# Design review: an antibody Fv against a Sphingobacterium XRE-family regulator

The target was the XRE-family HTH domain of a DNA-binding transcriptional regulator from Sphingobacterium.

Target sequence: MAQSQYRDQEYLVKLGNHIKAIREKKGLSQEDLAELCDVDTRQIGRIERAETNSTISILKKIADKLNINISQLLDF

Starting Fv, numbered sequentially along each chain: VH: QVQLVQSGAEVKKPGASVKVSCKASGYDFTDKIIHWVRQAPGQGLEWMGYIAIEFNFTKYNEKFKGKATMTSDTSASTAYMELSSLRSDDTAVYYCARIPGKDTSGEDYWGQGTTVTVSS VL: DIVMTQSPSTLSASVGDRVTITCKASQSIGRSLAWYQQKPGKAPKLLISDASTLESGVPSRFSGSGSGTEFTLTISSLQPDDFATYFCQQYYKTPRTFGQGTKLEIK

Folding the sequences together gives this model.
């Protein structure tokens, strides 16, 4: 049984840009962050380009691996 | 004021190893990435890789995997690069540096360079 | 690896001249391009980041332009202190790569 998930594309674009900004300020490539998070590099790319409706769990992992609070990840 | 101070010149025989140190001061050592760059005599610059001290994470230029090992000691605010199985073509000046990334404008801090000479 | 090709390899010029150094990337690097100056026996010094952003303390006679695959460093009126070797560096993709250098000599 397929489900449609609510998706706020404008919010996802802002989130993806903010994640990219934090990552780049820390000097990490998408490949670096993917390695830290134990995920595929393409997944980091899709999140940053707002091509996925990211779960709170993956955002928490990204925040943890970037050594920031998830509130900082969402402060845009 | 930010400073990166490197260990002194080294003369080595082929097959030996060398460990170059880079002592940082004037900033929180864990907050920044340290790059390593080499320059062979009369040649251009070659990026070797970096260590992201905050994350205990290294990225190597594939050319130097197995040759170079980058580490740090946060209690001493010092980054290290060890070169193994030295050959004459490892003769170069080796720099540690903070250099710009996509969002790190104003990063321009270089050690004075460490000359490593490998000769029989 | 992204190959960075500088031209010319050597440039002879006089004080007061306008000089232009070109750097070409083997693939698009957007604006992730830095220009460095290096004098003999010294570490490189950053002049320009992000293709065109002049670094603090660098004289305004230096300027950078370009995006994608072609980039230019311009010195509008050459001064005695400007005789050095210049390198471009891309930081778009690992491994970071430098151009082979342009030696700027007094004519």
């Amino acid at each position: 049984m397929a489900q449609s998930q609510y998706r706020d594309q404008e919010y996802l674009v802002k989130l993806g840009n903010h994640i990219k900004a934090i990552r780049e300020k820390k000097g990490l490539s998408q490949e670096d962050l993917a390695e830290l998070c134990d995920v595929d590099t393409r997944q980091i790319g899709r999140i940053e380009r707002a091509e996925t409706n990211s779960t709170i769990s993956i955002l928490k992992k990204i925040a943890d691996k970037l050594n920031i609070n998830i509130s900082q990840l969402l402060d845009f | 004021q930010v400073q990166l101070v490197q260990s002194g010149a080294e003369v080595k025989k082929p097959g030996a190893s060398v460990k170059v140190s880079c002592k940082a001061s004037g900033y929180d050592f864990t907050d920044k990435i340290i790059h390593w760059v080499r320059q062979a005599p009369g040649q251009g610059l070659e990026w070797m890789g970096y260590i992201a001290i905050e994350f205990n994470f290294t990225k190597y230029n594939e050319k130097f995997k197995g040759k170079a090992t980058m580490t740090s000691d946060t209690s001493a605010s010092t980054a290290y690069m060890e070169l193994s199985s030295l050959r004459s073509d490892d003769t170069a000046v080796y720099y540690c540096a903070r250099i710009p990334g996509k969002d790190t404008s104003g990063e321009d801090y270089w050690g004075q360079g460490t000359t490593v000479t490998v000769s029989s | 690896d992204i190959v960075m090709t500088q031209s010319p390899s050597t440039l002879s010029a006089s004080v007061g001249d306008r000089v232009t150094i070109t750097c070409k990337a083997s693939q698009s690097i957007g604006r992730s391009l830095a220009w460095y100056q290096q004098k003999p026996g010294k570490a490189p010094k950053l002049l320009i980041s992000d293709a065109s952003t002049l670094e603090s303390g660098v004289p305004s006679r230096f300027s950078g332009s370009g995006s994608g695959t072609e980039f230019t460093l311009t010195i509008s009126s050459l001064q005695p202190d400007d005789f050095a070797t210049y390198f471009c560096q891309q930081y778009y993709k690992t491994p970071r790569t430098f151009g082979q250098g342009t030696k700027l000599e007094i004519k």

All structures and binding outcomes here were predicted by computer, and none was measured.

## The heavy-chain CDR loops

The first mutant changed heavy-chain isoleucine 33 to asparagine in CDR-H1, where the isoleucine rested against target Gly27. With this swap, the Fv ended up a stronger predicted binder and became the running best. Asn33 formed a hydrogen bond to the backbone of target Gly27, as did heavy-chain Tyr50. Glycine leaves its backbone accessible, so a side-chain amide probably made better use of this target loop than a hydrocarbon could.

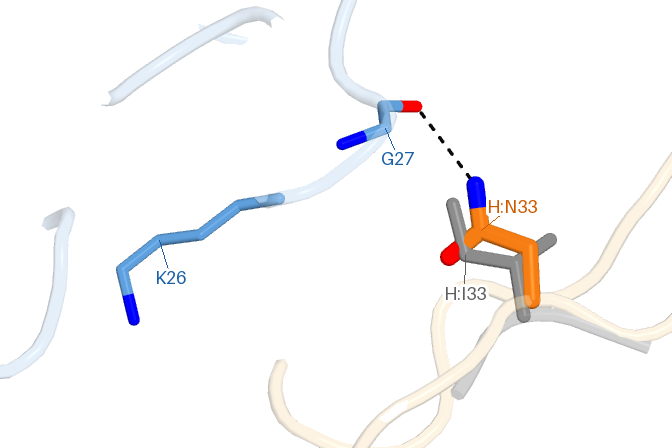
Heavy-chain isoleucine 33 (gray) to asparagine (orange), with target Lys26 and Gly27 in blue. The close-ups each come from a single predicted structure, whose polar contacts are dashed; the text goes by what most predictions agree on, which may be fewer bonds.

The next mutant combined heavy-chain phenylalanine 55 to aspartate in CDR-H2 with aspartate 103 to tryptophan in CDR-H3. Phe55 nestled among target Lys26, Leu28, Leu36, Leu66 and Asn67, while Asp103 lay against target Glu24. This variant was predicted to bind far worse than the running best, and it could not be placed reliably on the target. Burying a charge among leucines was a plausible cause, although the tryptophan may also have contributed.

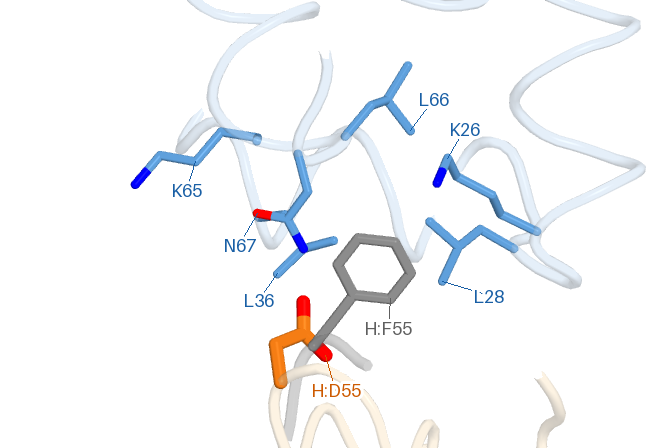
Heavy-chain phenylalanine 55 to aspartate, overlaid on the earlier pose, with target Lys26, Leu28, Leu36 and Leu66.

Heavy-chain lysine 102 to glutamate reversed the charge of a CDR-H3 residue that leaned on target Glu24. The mutation was judged likely to benefit binding relative to the running best, and it was kept. Glu102 formed a salt bridge with target Arg23 and touched target Gly27, Leu28 and Ser29, though it sat near the like charge of target Glu24. Heavy-chain Asp103 traded its packing against that glutamate for a hydrogen bond between their backbones, and heavy-chain Tyr50 lost its bond to target Gly27. The new contacts presumably outweighed the repulsion.

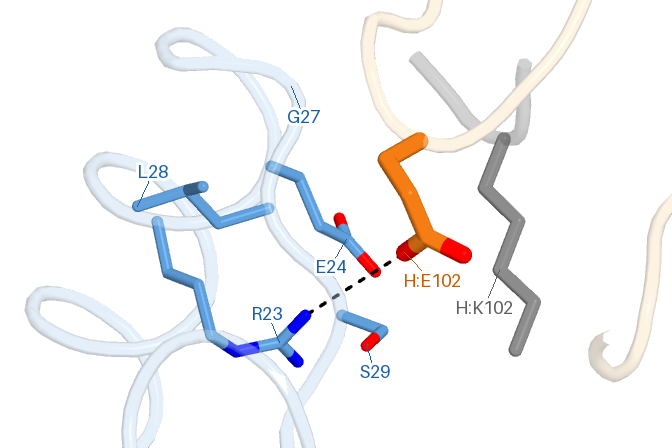
Heavy-chain lysine 102 to glutamate, with the old binder overlaid on the new pose, near target Arg23, Glu24 and Gly27.

## CDR-H2 along target Lys26, Asp32 and Leu36

Heavy-chain glutamate 54 to isoleucine replaced a CDR-H2 residue that made a salt bridge with target Lys26 and a hydrogen bond to target Asn67. Its effect on binding was evaluated, and the prediction was strongly unfavorable. No dependable structure of the complex emerged. Isoleucine can supply neither polar interaction, which probably explained the drop.

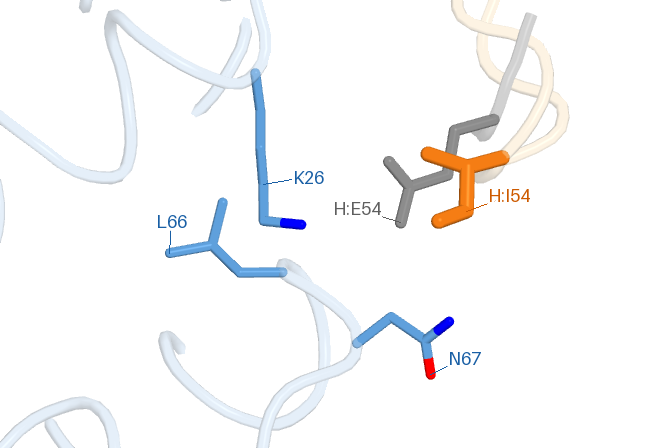
Heavy-chain glutamate 54 to isoleucine, beside target Lys26, Leu66 and Asn67.

Heavy-chain phenylalanine 57 to leucine came together with aspartate 103 to glycine. Phe57, in CDR-H2, lay across Asp32, Glu35 and Leu36 of a target helix, and Asp103 shared a backbone hydrogen bond with target Glu24. Relative to the running best, the pair seemed to favor complex formation in the model, and both were carried forward.

Leu57 still met target Asp32 and Leu36, while Gly103 only grazed target Glu24. Heavy-chain Phe55 lost contact with target Asn67, and heavy-chain Glu102 lost both its salt bridge to target Arg23 and its contact with target Gly27. These losses did not explain the gain, and neither mutation could be credited alone.

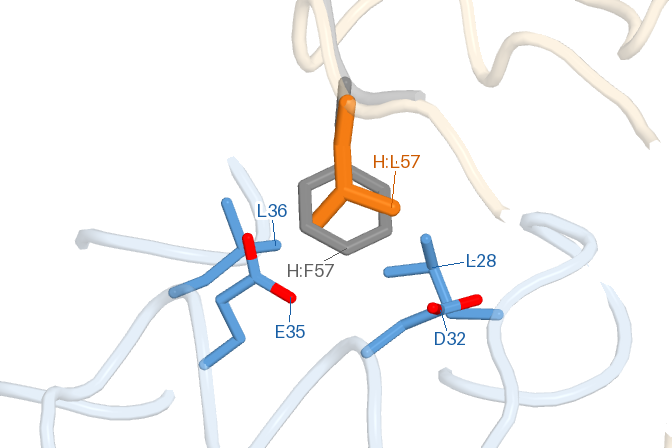
Heavy-chain phenylalanine 57 to leucine, with target Leu28, Asp32, Glu35 and Leu36.

Heavy-chain glutamate 54 to aspartate shortened the side chain that linked target Lys26 and Asn67. With aspartate swapped in, the Fv came out a weaker predicted binder, so glutamate stayed. Asp54 made hydrogen bonds to target Asn67, including one through its backbone, but the salt bridge was gone. The charge apparently needed glutamate's extra methylene to reach the lysine.

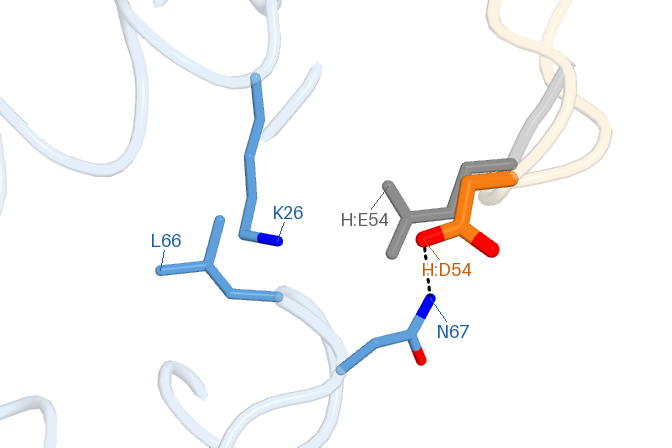
Heavy-chain glutamate 54 to aspartate, near target Lys26, Leu66 and Asn67.

Heavy-chain tyrosine 50 to leucine altered a CDR-H2 residue that was hydrogen-bonded to target Asp32. The leucine variant was expected to bind much worse than the running best. Leu50 found no stable contact with the target. Heavy-chain Asn33 and Leu57 also lost their packing against target Gly27 and Leu36, respectively, although heavy-chain Glu102 settled against target Glu24. The tyrosine may therefore have helped seat its neighbors as well as supplying a hydrogen bond.

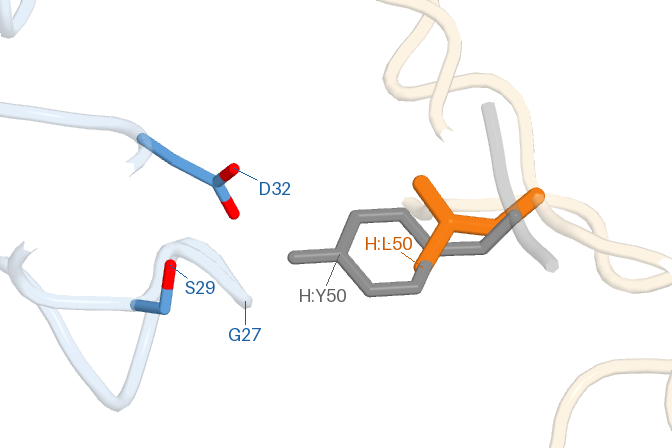
Heavy-chain tyrosine 50 to leucine, with target Gly27, Ser29 and Asp32.

Heavy-chain leucine 57 to isoleucine was paired with threonine 104 to glycine. Leu57 rested on target Asp32 and Leu36, and Thr104, in CDR-H3, brushed target Glu24 and Lys25. The pair was predicted to be detrimental to binding and was dropped. Ile57 kept the same partners, Gly104 had no lasting contact, and heavy-chain Glu102 gained packing against target Glu24. The contacts gave no clear explanation, though altered branching at 57 or a looser CDR-H3 could have been responsible.

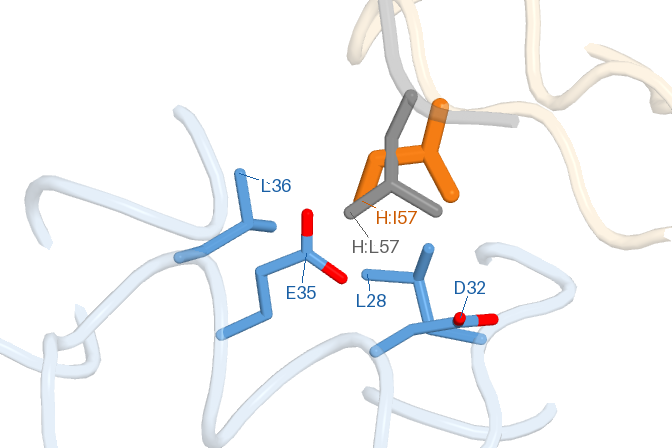
Heavy-chain leucine 57 to isoleucine, beside target Leu28, Asp32, Glu35 and Leu36.

Heavy-chain alanine 52 to methionine enlarged a CDR-H2 residue that only just reached target Leu28. When binding was evaluated, the computed verdict was strongly unfavorable. The model settled on no clear binding arrangement. Alanine's light contact probably reflected a tight space with little room for a long side chain.

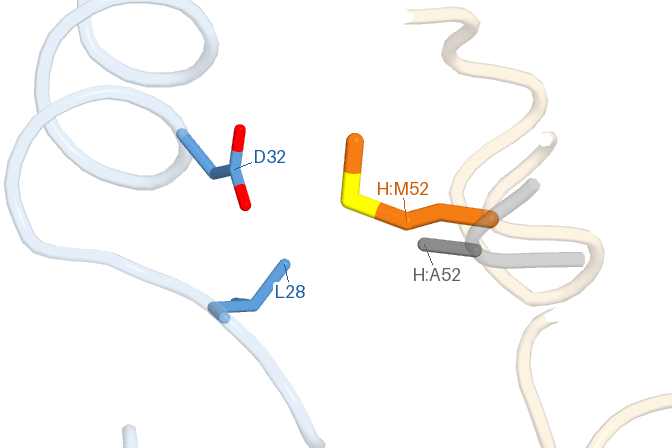
Heavy-chain alanine 52 to methionine, with target Leu28 and Asp32.

## The polar contacts and their neighbors

Heavy-chain tyrosine 50 to histidine was combined with leucine 57 to asparagine. Tyr50 donated a hydrogen bond to target Asp32, and Leu57 sat against that residue and target Leu36. Relative to the running best, the combination seemed to strongly disfavor modelled complex formation. Its contacts could not be assigned with confidence. Histidine may have been too short to reach the aspartate, or asparagine too polar for the target leucine, but the effects were not separated.

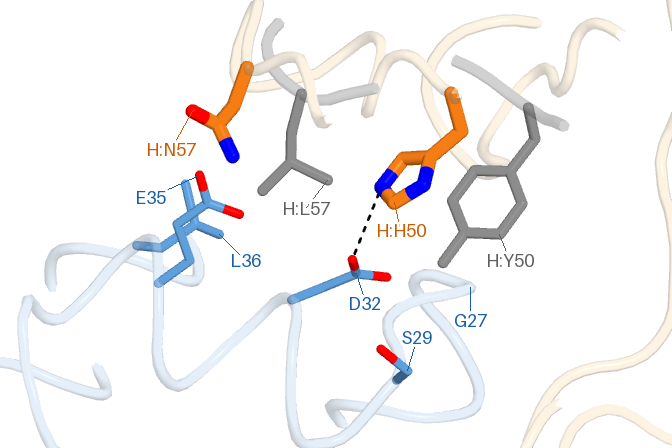
Heavy-chain tyrosine 50 to histidine and leucine 57 to asparagine, with target Ser29, Asp32, Glu35 and Leu36.

Another mutant joined heavy-chain asparagine 33 to tyrosine with glutamate 54 to valine. Asn33 touched target Gly27 and bonded to its backbone, while Glu54 engaged target Lys26 and Asn67. These swaps left the Fv a far weaker predicted binder, with no trustworthy placement on the target. Losing Glu54 could have been enough, given the earlier single mutations there, so the cost of a bulky ring at 33 remained unknown.

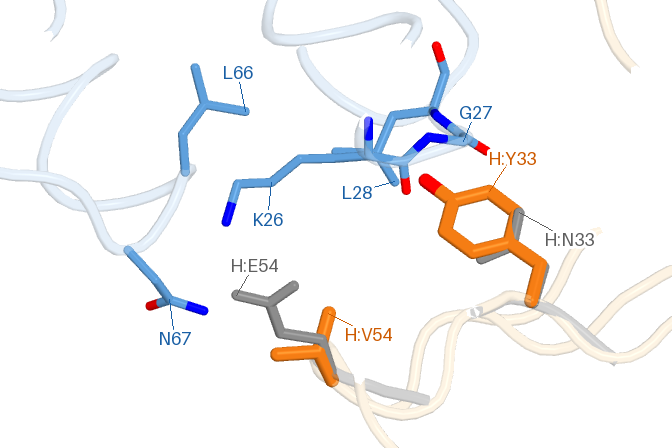
Heavy-chain asparagine 33 to tyrosine and glutamate 54 to valine, overlaid on the earlier pose, with target Lys26, Gly27 and Asn67.

Heavy-chain tyrosine 50 to leucine returned alongside glutamate 102 to lysine. Tyr50 bonded to target Asp32, and Glu102 lay near the like charge of target Glu24. This variant was computed to bind far worse than the running best and yielded no reliable complex. Leu50 had already been very costly alone, so the result showed only that restoring the positive charge at 102 did not rescue it.

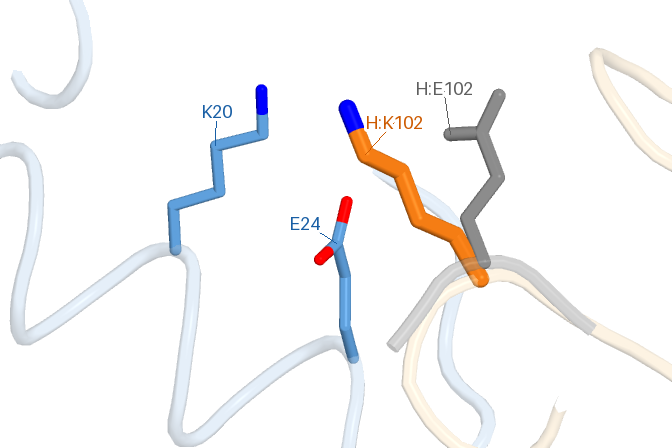
Heavy-chain glutamate 102 to lysine, overlaid on the earlier pose, with target Lys20 and Glu24.

Heavy-chain glutamate 54 to tyrosine put an aromatic ring in place of the acid that paired with target Lys26 and Asn67. The mutation was judged likely to be highly detrimental to binding. The binding geometry was left uncertain. Tyrosine can form hydrogen bonds but is bulky and uncharged, and the result fitted a need for a carboxylate here, since aspartate had been the least damaging replacement.

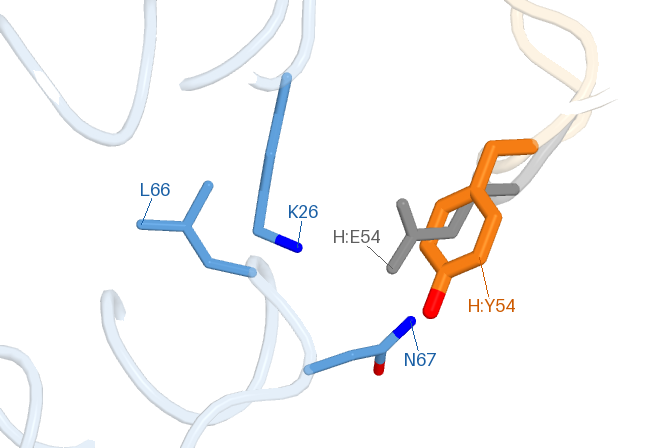
Heavy-chain glutamate 54 to tyrosine, beside target Lys26, Leu66 and Asn67.

Heavy-chain lysine 59 to histidine came with threonine 104 to isoleucine. Lys59, in CDR-H2, formed a salt bridge with target Asp32, and Thr104 skimmed target Glu24 and Lys25. The pair was evaluated for binding, and the prediction was favorable, making this the running best. His59 both hydrogen-bonded to target Asp32 and lay against it. Ile104 made only glancing contact with target Glu24, Lys25 and Gly27, and heavy-chain Asn33 lost its packing against that glycine while keeping the hydrogen bond. The histidine ring may have fitted more snugly than a flexible lysine, but neither mutation was tested alone.

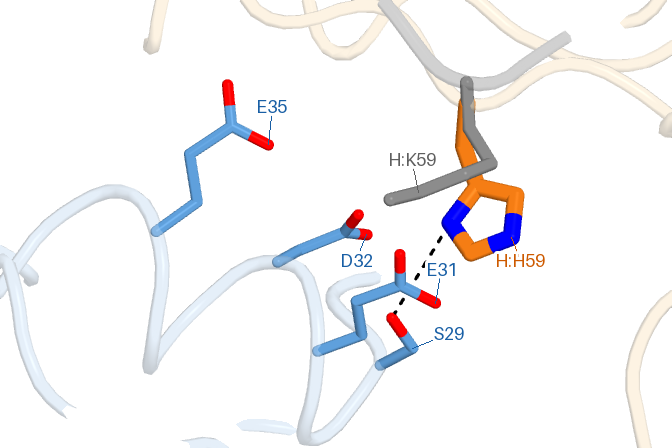
Heavy-chain lysine 59 to histidine, with target Ser29, Glu31, Asp32 and Glu35.

Heavy-chain tyrosine 50 to tryptophan and leucine 57 to isoleucine changed, respectively, a hydrogen-bond donor to target Asp32 and a residue lying on target Asp32 and Leu36. Relative to the running best, they were predicted to strongly disfavor complex formation. No convincing bound structure resulted. The larger indole probably could not reproduce the position of tyrosine's hydroxyl, though Ile57 had also appeared in an earlier unfavorable pair.

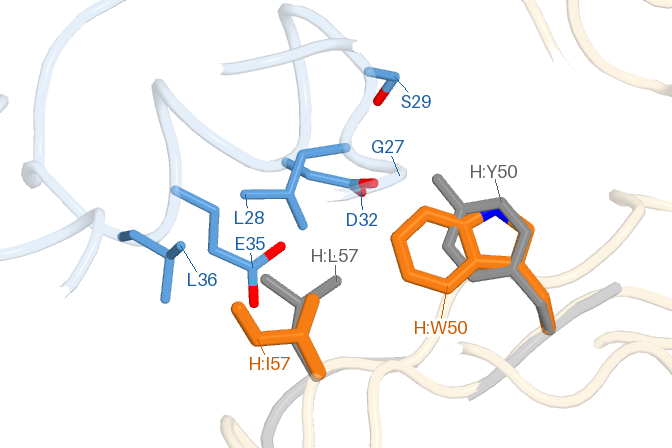
Heavy-chain tyrosine 50 to tryptophan and leucine 57 to isoleucine, overlaid on the earlier pose, with target Gly27, Asp32 and Leu36.

## The target's Gly27 loop and adjoining leucines

Heavy-chain asparagine 33 to threonine exchanged the amide bonded to the backbone of target Gly27 for a hydroxyl. With this swap, the Fv ended up a much weaker predicted binder. Thr33 only brushed target Lys26 and Gly27, without the hydrogen bond, while heavy-chain Ile104 gained packing against target Glu24. Polarity alone was apparently insufficient, and the bond seemed to depend on asparagine's reach and geometry.

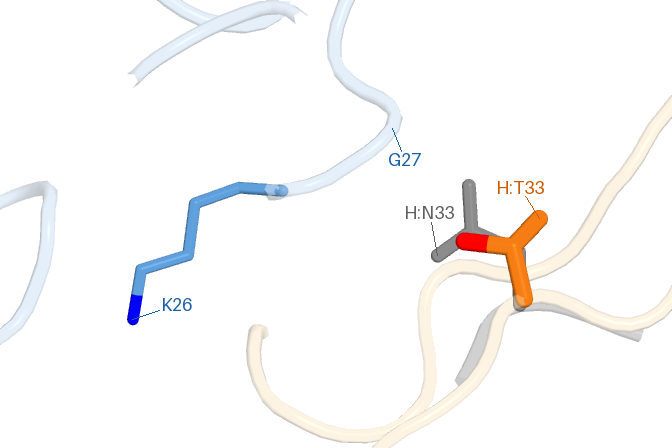
Heavy-chain asparagine 33 to threonine, near target Lys26 and Gly27.

Heavy-chain phenylalanine 55 to leucine placed a smaller hydrophobic residue where the ring contacted target Lys26, Leu28, Leu36 and Leu66. The variant was predicted to bind far worse than the running best. Leu55 still reached target Leu28 and Leu66 but lost Lys26 and Leu36. Spanning this patch probably required the breadth of the aromatic ring.

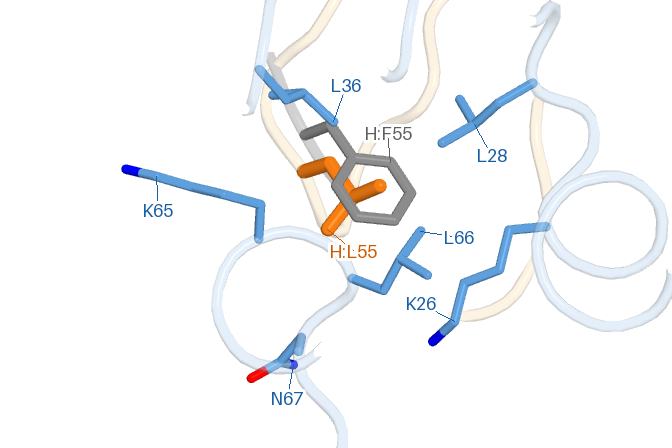
Heavy-chain phenylalanine 55 to leucine, among target Lys26, Leu28, Leu36 and Leu66.

Heavy-chain tyrosine 50 to alanine was then combined with phenylalanine 55 to leucine, changing both a hydrogen-bond partner of target Asp32 and the ring on the target's leucine patch. The pair was expected to be severely detrimental to binding, and the running best stood. The model could not position this Fv with confidence. Both sites had been sensitive to single mutations, so both losses may have contributed.

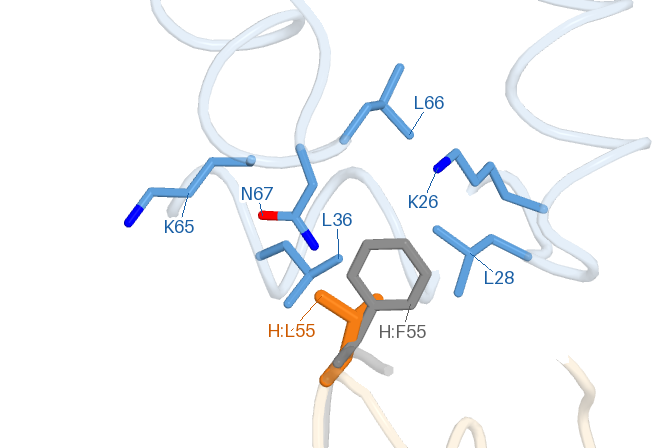
Heavy-chain phenylalanine 55 to leucine, overlaid on the earlier pose, with target Lys26, Leu28, Leu36 and Leu66.

## The interface as a whole

The best design carried six heavy-chain mutations: isoleucine 33 to asparagine, phenylalanine 57 to leucine, lysine 59 to histidine, lysine 102 to glutamate, aspartate 103 to glycine and threonine 104 to isoleucine. It was predicted to bind far better than the starting Fv, with a confidently modelled interface. No light-chain residue was mutated or appeared among its contacts.

Best design: VH: QVQLVQSGAEVKKPGASVKVSCKASGYDFTDKNIHWVRQAPGQGLEWMGYIAIEFNLTHYNEKFKGKATMTSDTSASTAYMELSSLRSDDTAVYYCARIPGEGISGEDYWGQGTTVTVSS VL: DIVMTQSPSTLSASVGDRVTITCKASQSIGRSLAWYQQKPGKAPKLLISDASTLESGVPSRFSGSGSGTEFTLTISSLQPDDFATYFCQQYYKTPRTFGQGTKLEIK

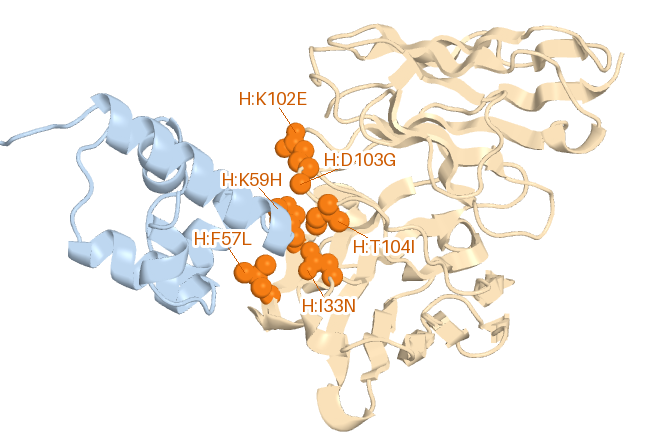
The whole final complex, with the target pale blue, the binder pale orange and side chains that differ from the start as orange spheres.

The predictions favored an interface carried by heavy-chain CDR-H2 and Asn33. On the heavy chain, they preferred a broad aromatic Phe55 over the target's leucine patch, a Glu54 long enough to reach both target Lys26 and Asn67, a Tyr50 hydroxyl for target Asp32, and an Asn33 amide for the backbone of target Gly27.

Heavy-chain Leu57 and His59 completed the surface around target Asp32, although each arrived with a second mutation. The case for particular CDR-H3 residues was less clear: heavy-chain Glu102 helped when introduced but later lost its salt bridge, and Gly103 and Ile104 were never isolated.

On the same chain, the predictions argued against lengthening Ala52 to methionine, shortening or neutralizing Glu54, shrinking Phe55, and replacing Tyr50 or Asn33. Even conservative substitutions at 33, 54 and 55 lowered predicted binding, suggesting that this target needed side chains matched in reach and shape as well as in chemistry.